Target, the uncharacterized Yersinia pestis protein YPO2857/y1376/YP_2723: VPEPVASTPTMAELLQQPVYKARWQKMVKGQKNLPAWARKGAGTSGPYENITWGAQQYKVGSLCKPHDCSNNFMWVAFSNDKKHVWGLRVTVADKPEALDNPSKFATYQWLGRPNENIQAMLTAQLEKDPNWR

Starting nanobody (each chain is numbered sequentially): QVQLQESGGGLVQAGGSLRLSCTTSGFTSIRANKSWFRQAPGEEREFVGAINLLVGATYYADSVKGRFTISRDNAKNTFYLQMNSLKTEDTAVYYCAAGGRSYDIAEGYKYWGQGTQVTVSS

Every structure and outcome here is a computed prediction, not a measurement.

## Trial 1: Three polar replacements

Do F27->Q, R31->T and V55->T leave binding intact? In the starting binder, our first template, F27 touches target P130 and N131. R31 hydrogen-bonds to target S70 and A98, and V55 shares a backbone hydrogen bond with target G46.

Prediction: Yes, essentially untouched, and the template stays. The binder shifts, with Q27 and T55 near the same neighbors. T31 keeps target S70 and F73 but loses A98. New contacts from binder I30 may offset the losses.

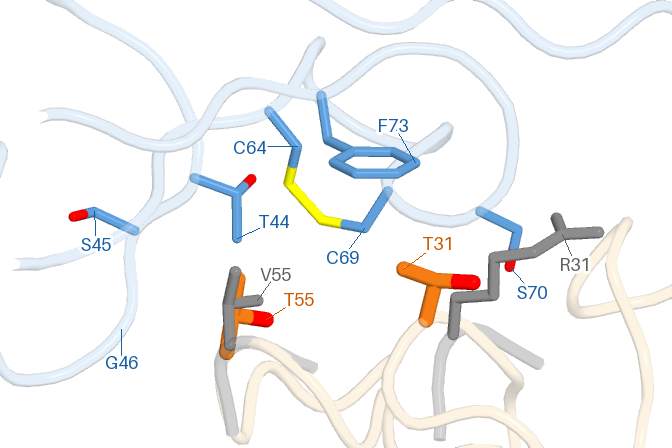
R31->T and V55->T near target G46, S70 and F73, with old side chains gray, new ones orange and target residues blue. In every panel, a dashed line is a polar contact in that particular model; only those that persist from model to model count as bonds in the text.

## Trial 2: Conservative swaps

Do I30->L, G100->S and K110->R make this binder stickier? I30 rests against target D129, G100 grazes target S70, and K110 forms a salt bridge with target D100.

Prediction: Yes, stickier, and all three mutations join the template. Each position keeps its partner, so the contacts don't explain the gain.

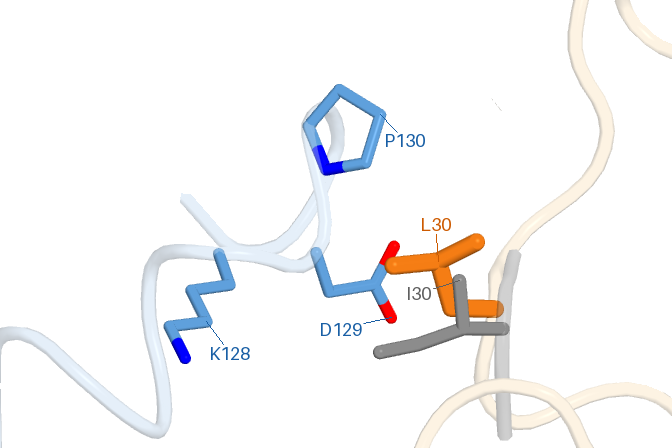
I30->L beside target K128, D129 and P130.

## Trial 3: Tryptophan in CDR1

Does the A32->W variant lose affinity? A32 only brushes target S70 and L99.

Prediction: Yes, affinity is lost. W32 leans on target L99, but binder N52 and Y103 lose their packing against target C69 and H67, respectively. The large ring may push the other loops out of place.

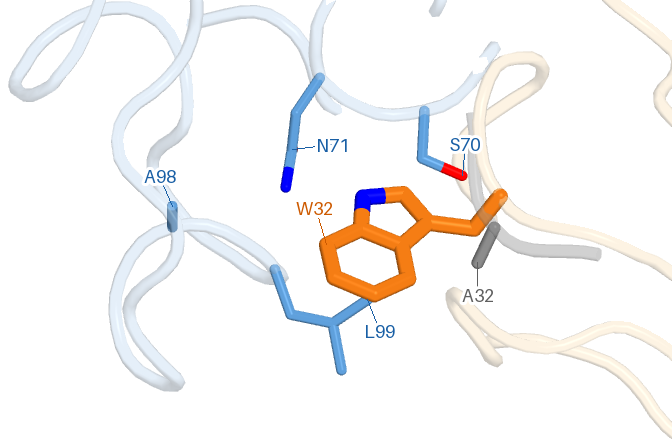
A32->W near target S70 and L99.

## Trial 4: Leucine in CDR2

Does A57->L leave binding intact? A57 makes glancing contact with target T44 and S45.

Prediction: No, it severely impairs binding. No reliable bound arrangement emerges, so there are no new contacts to inspect. Leucine may be too big for the space.

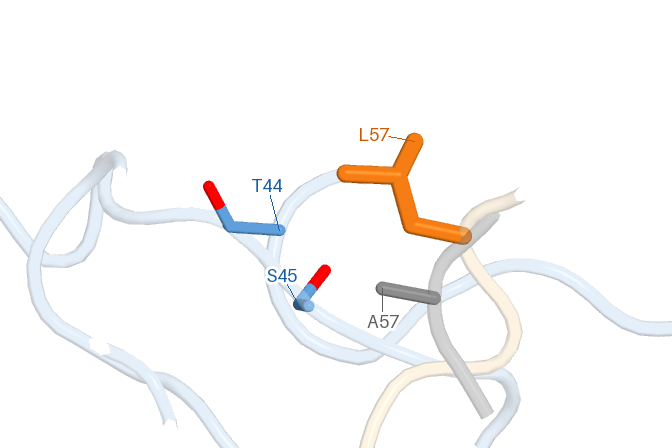
A57->L beside target T44 and S45.

## Trial 5: Glycine in CDR3

Does S100->G make the binder stickier? Its S100 scarcely reaches target S70.

Prediction: Yes, slightly stickier, and G100 returns to the template. Glycine also just grazes S70, but binder R101 now touches target P96, and R110 touches target L99. Flexibility may help the loop settle. Trial 2's gain therefore probably comes from L30, R110 or both.

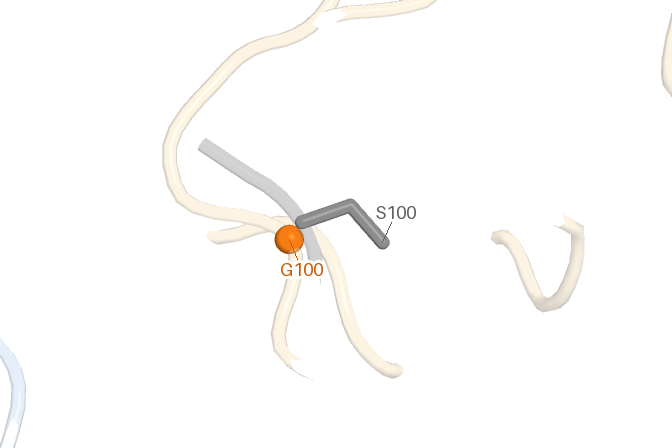
S100->G, with no target residue close enough to draw.

## Trial 6: Across all three loops

Does a variant with K34->R, N52->M, S102->D and G108->E lose affinity? Of the old residues, only N52 has a steady partner, target C69.

Prediction: Yes, affinity falls. M52 touches target T44 and C69, and D102 hydrogen-bonds to target H67, while R34 and E108 find no lasting partner. Binder N33 loses its hydrogen bond to target S70. No single mutation can be blamed from this trial.

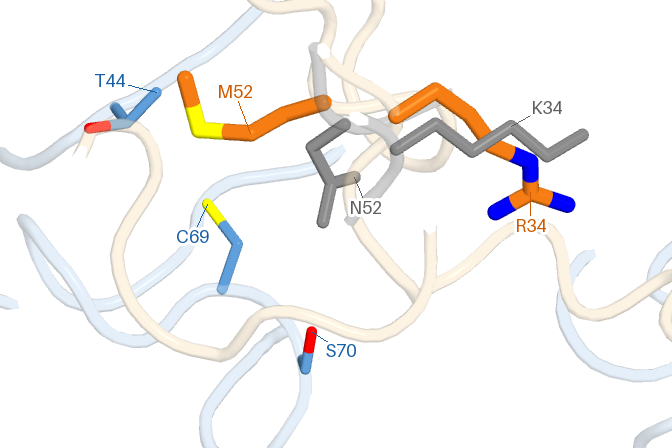
N52->M and K34->R, with target T44, C69 and S70.

## Trial 7: Methionine alone

Does N52->M by itself leave binding intact? N52 lies against target C69.

Prediction: No, it impairs binding. M52 reaches target H67 as well as C69, but binder L30 and R31 lose hydrogen bonds to target D129 and S70, respectively. The longer side chain may gain its local contact at CDR1's expense.

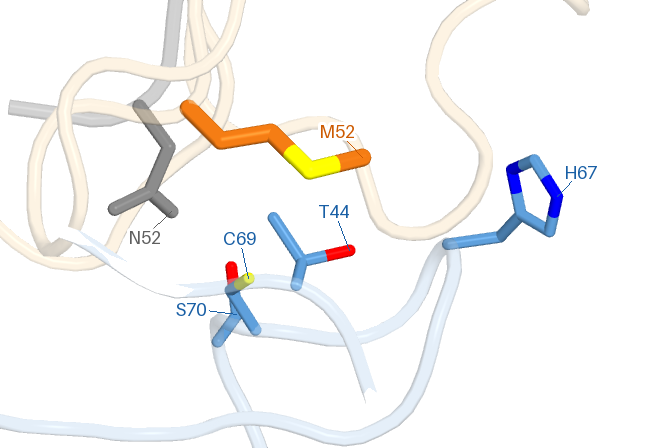
N52->M near target H67, C69 and S70.

## Trial 8: Hydrophobics and acids

Do A32->L, N52->M, G108->E and R110->D make the binder stickier? A32 skims target S70 and L99, N52 touches target C69, and G108 has no steady partner. R110 contacts target L99 and pairs with target D100.

Prediction: No, less sticky. L32 meets L99, M52 keeps C69 and E108 stays unengaged, but the salt bridge is gone. Placing an acid near target D100 probably hurts, although M52 could explain the drop by itself.

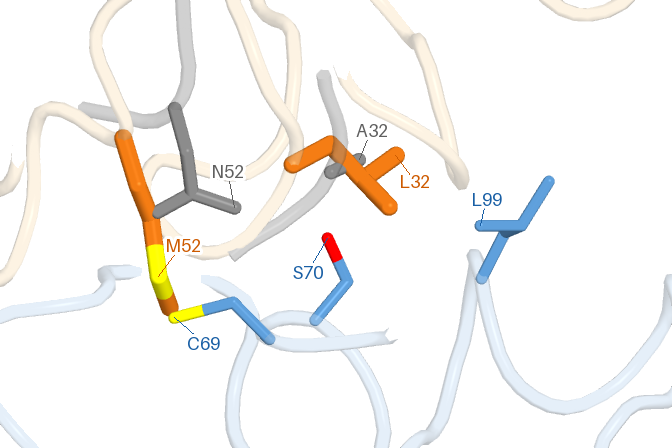
N52->M and A32->L, with target C69, S70 and L99.

## Trial 9: CDR2 neighbors and an aspartate

Does the variant carrying N52->M, L53->G and S102->D lose affinity? N52 sits on target C69, while L53 and S102 make no consistent contact.

Prediction: Yes, a great deal, and the binder cannot be placed with confidence. Glycine at 53 might loosen CDR2, but that mutation is not isolated here.

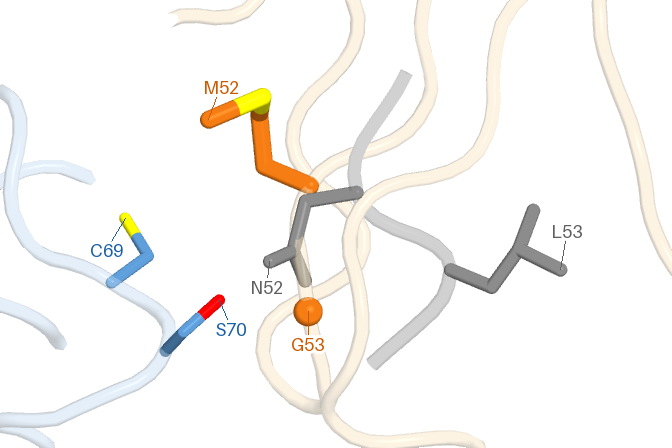
N52->M and L53->G near target C69 and S70.

## Trial 10: Methionine with charged company

Do K34->R, N52->M and G108->E leave binding intact? This is trial 6 without the mutation at 102, and again only N52 has a steady contact, with target C69.

Prediction: No, they impair it. M52 spreads over target C69, S70 and F73, while binder R31 loses F73. R34 and E108 remain unpartnered. Methionine is the likeliest cause, since it also does worse alone.

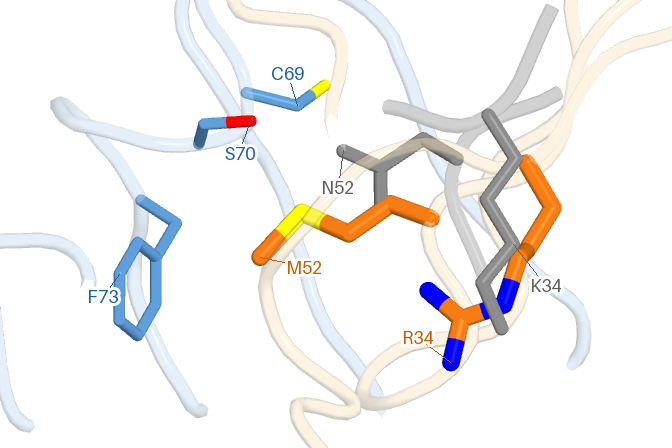
N52->M and K34->R, with target C69, S70 and F73.

## Trial 11: Aspartate alone

Does S102->D make the binder stickier? S102 has no regular partner on the target.

Prediction: No, less sticky. D102 hydrogen-bonds to target H67, but binder N33 loses its bond to target S70, and R101 loses its packing against target P96 and L99. The new bond may not repay those losses.

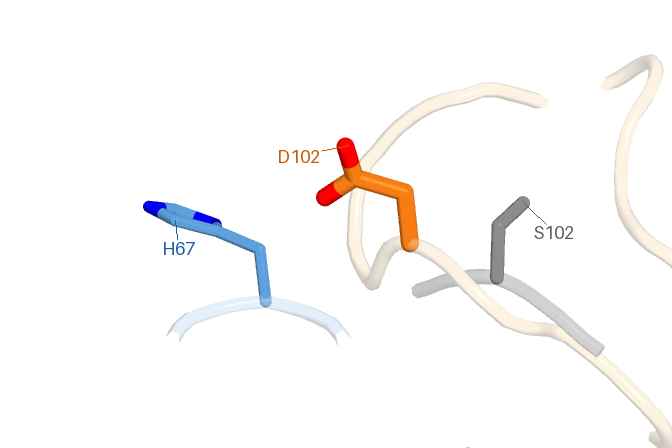
S102->D beside target H67.

## Trial 12: One leucine, three acids

Does a variant with A32->L, N33->D, S102->D and G108->E lose affinity? A32 lightly touches target S70 and L99, and N33 hydrogen-bonds to S70. The other two lack steady contacts.

Prediction: No, it gains affinity and becomes the template. L32 nestles against target S70 and L99, and D102 both packs against and hydrogen-bonds to target H67. D33 and E108 have no stable partners. Three of these mutations appear in earlier losing variants, so the gain may come from N33->D or from the combination.

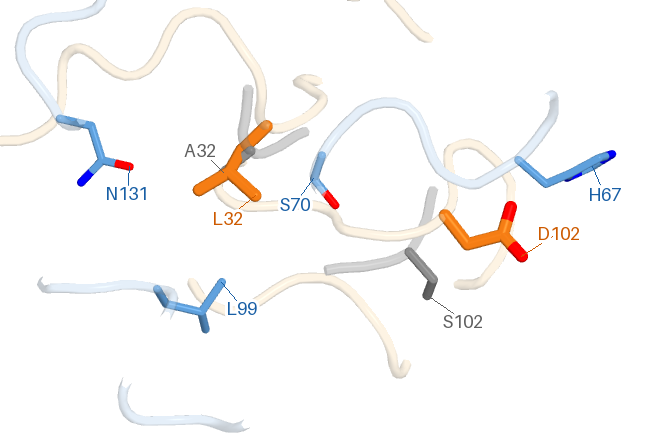
A32->L and S102->D, with target H67, S70 and L99.

## Trial 13: An isomer and two shorter side chains

Do L54->I, Y103->S and R110->N leave binding intact? L54 contacts target S62 and F73, Y103 rests on target H67, and R110 pairs with target D100.

Prediction: No, binding is badly impaired. The binder shifts, I54 touches target F73 and D129, and S103 and N110 both disengage. Losing an aromatic contact and a salt bridge together is a plausible cause, though I54 may contribute.

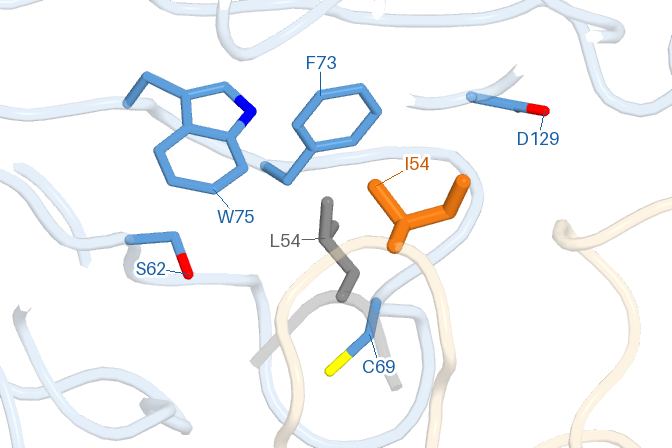
L54->I near target S62, F73 and D129.

## Trial 14: Acid to amide

Does D104->N make the binder stickier? D104 only just reaches target H67.

Prediction: Yes, stickier, and N104 enters the template. Its contact with H67 is equally faint, so contacts offer no explanation. Removing a charge may ease repulsion in a loop that now carries D102 and E108.

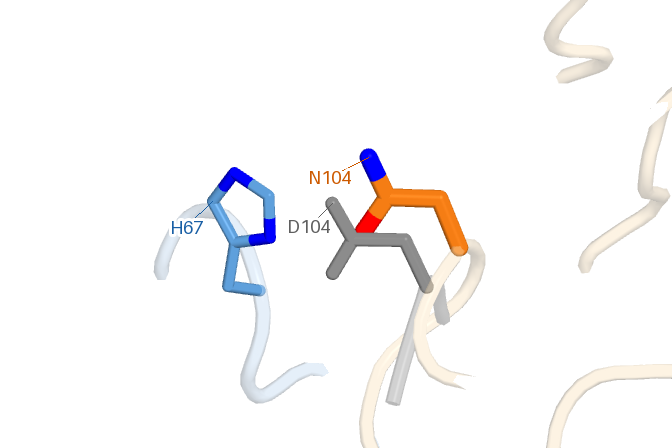
D104->N beside target H67.

## Trial 15: Revisiting CDR3

Does the variant with G100->S, D102->S and N104->D lose affinity? Binder G100 now has no steady contact, D102 hydrogen-bonds to target H67, and N104 grazes that histidine.

Prediction: Yes, it drops sharply. S100 brushes target S70, while S102 and D104 lose touch with H67. Two mutations undo earlier gains, and the lost H67 hydrogen bond probably adds to the cost.

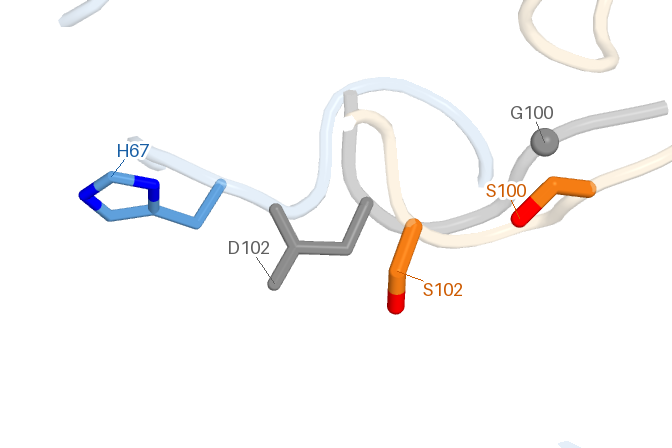
D102->S and G100->S, with target H67.

## What this target wants

The best design comes from trial 14 and carries I30->L, A32->L, N33->D, S102->D, D104->N, G108->E and K110->R. It is predicted to bind far better than the start, with moderate confidence in the modelled interface.

Final sequence: QVQLQESGGGLVQAGGSLRLSCTTSGFTSLRLDKSWFRQAPGEEREFVGAINLLVGATYYADSVKGRFTISRDNAKNTFYLQMNSLKTEDTAVYYCAAGGRDYNIAEEYRYWGQGTQVTVSS

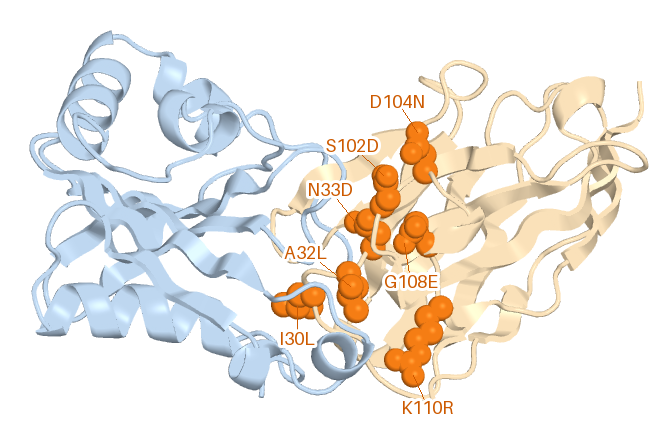
The final complex, with the target pale blue, the binder pale orange and side chains that differ from the start as orange spheres.

In CDR1, the predictions favor S29 and L30 against target D129, and a medium-sized hydrophobic residue, L32, against target S70 and L99. R31 hydrogen-bonds to the target backbone at S70 and A98, though threonine is tolerated in one combination.

In CDR2, they favor compact N52 on target C69, hydrophobic L54 on target F73, and small, branched V55 along target S45, G46 and S62 to C64.

In CDR3, they favor arginines at 101 and 110 to pair with target D94 and D100, with glycine at binder position 100 and neutral asparagine at 104. Aromatic Y103 and acidic D102 hold target H67, but D102 is favored only in the company of L32, D33 and E108.

The predictions argue against tryptophan at 32, methionine at 52 and leucine at 57. They also discourage giving up Y103 or the positive charge at 110, although that evidence comes only from combined mutations.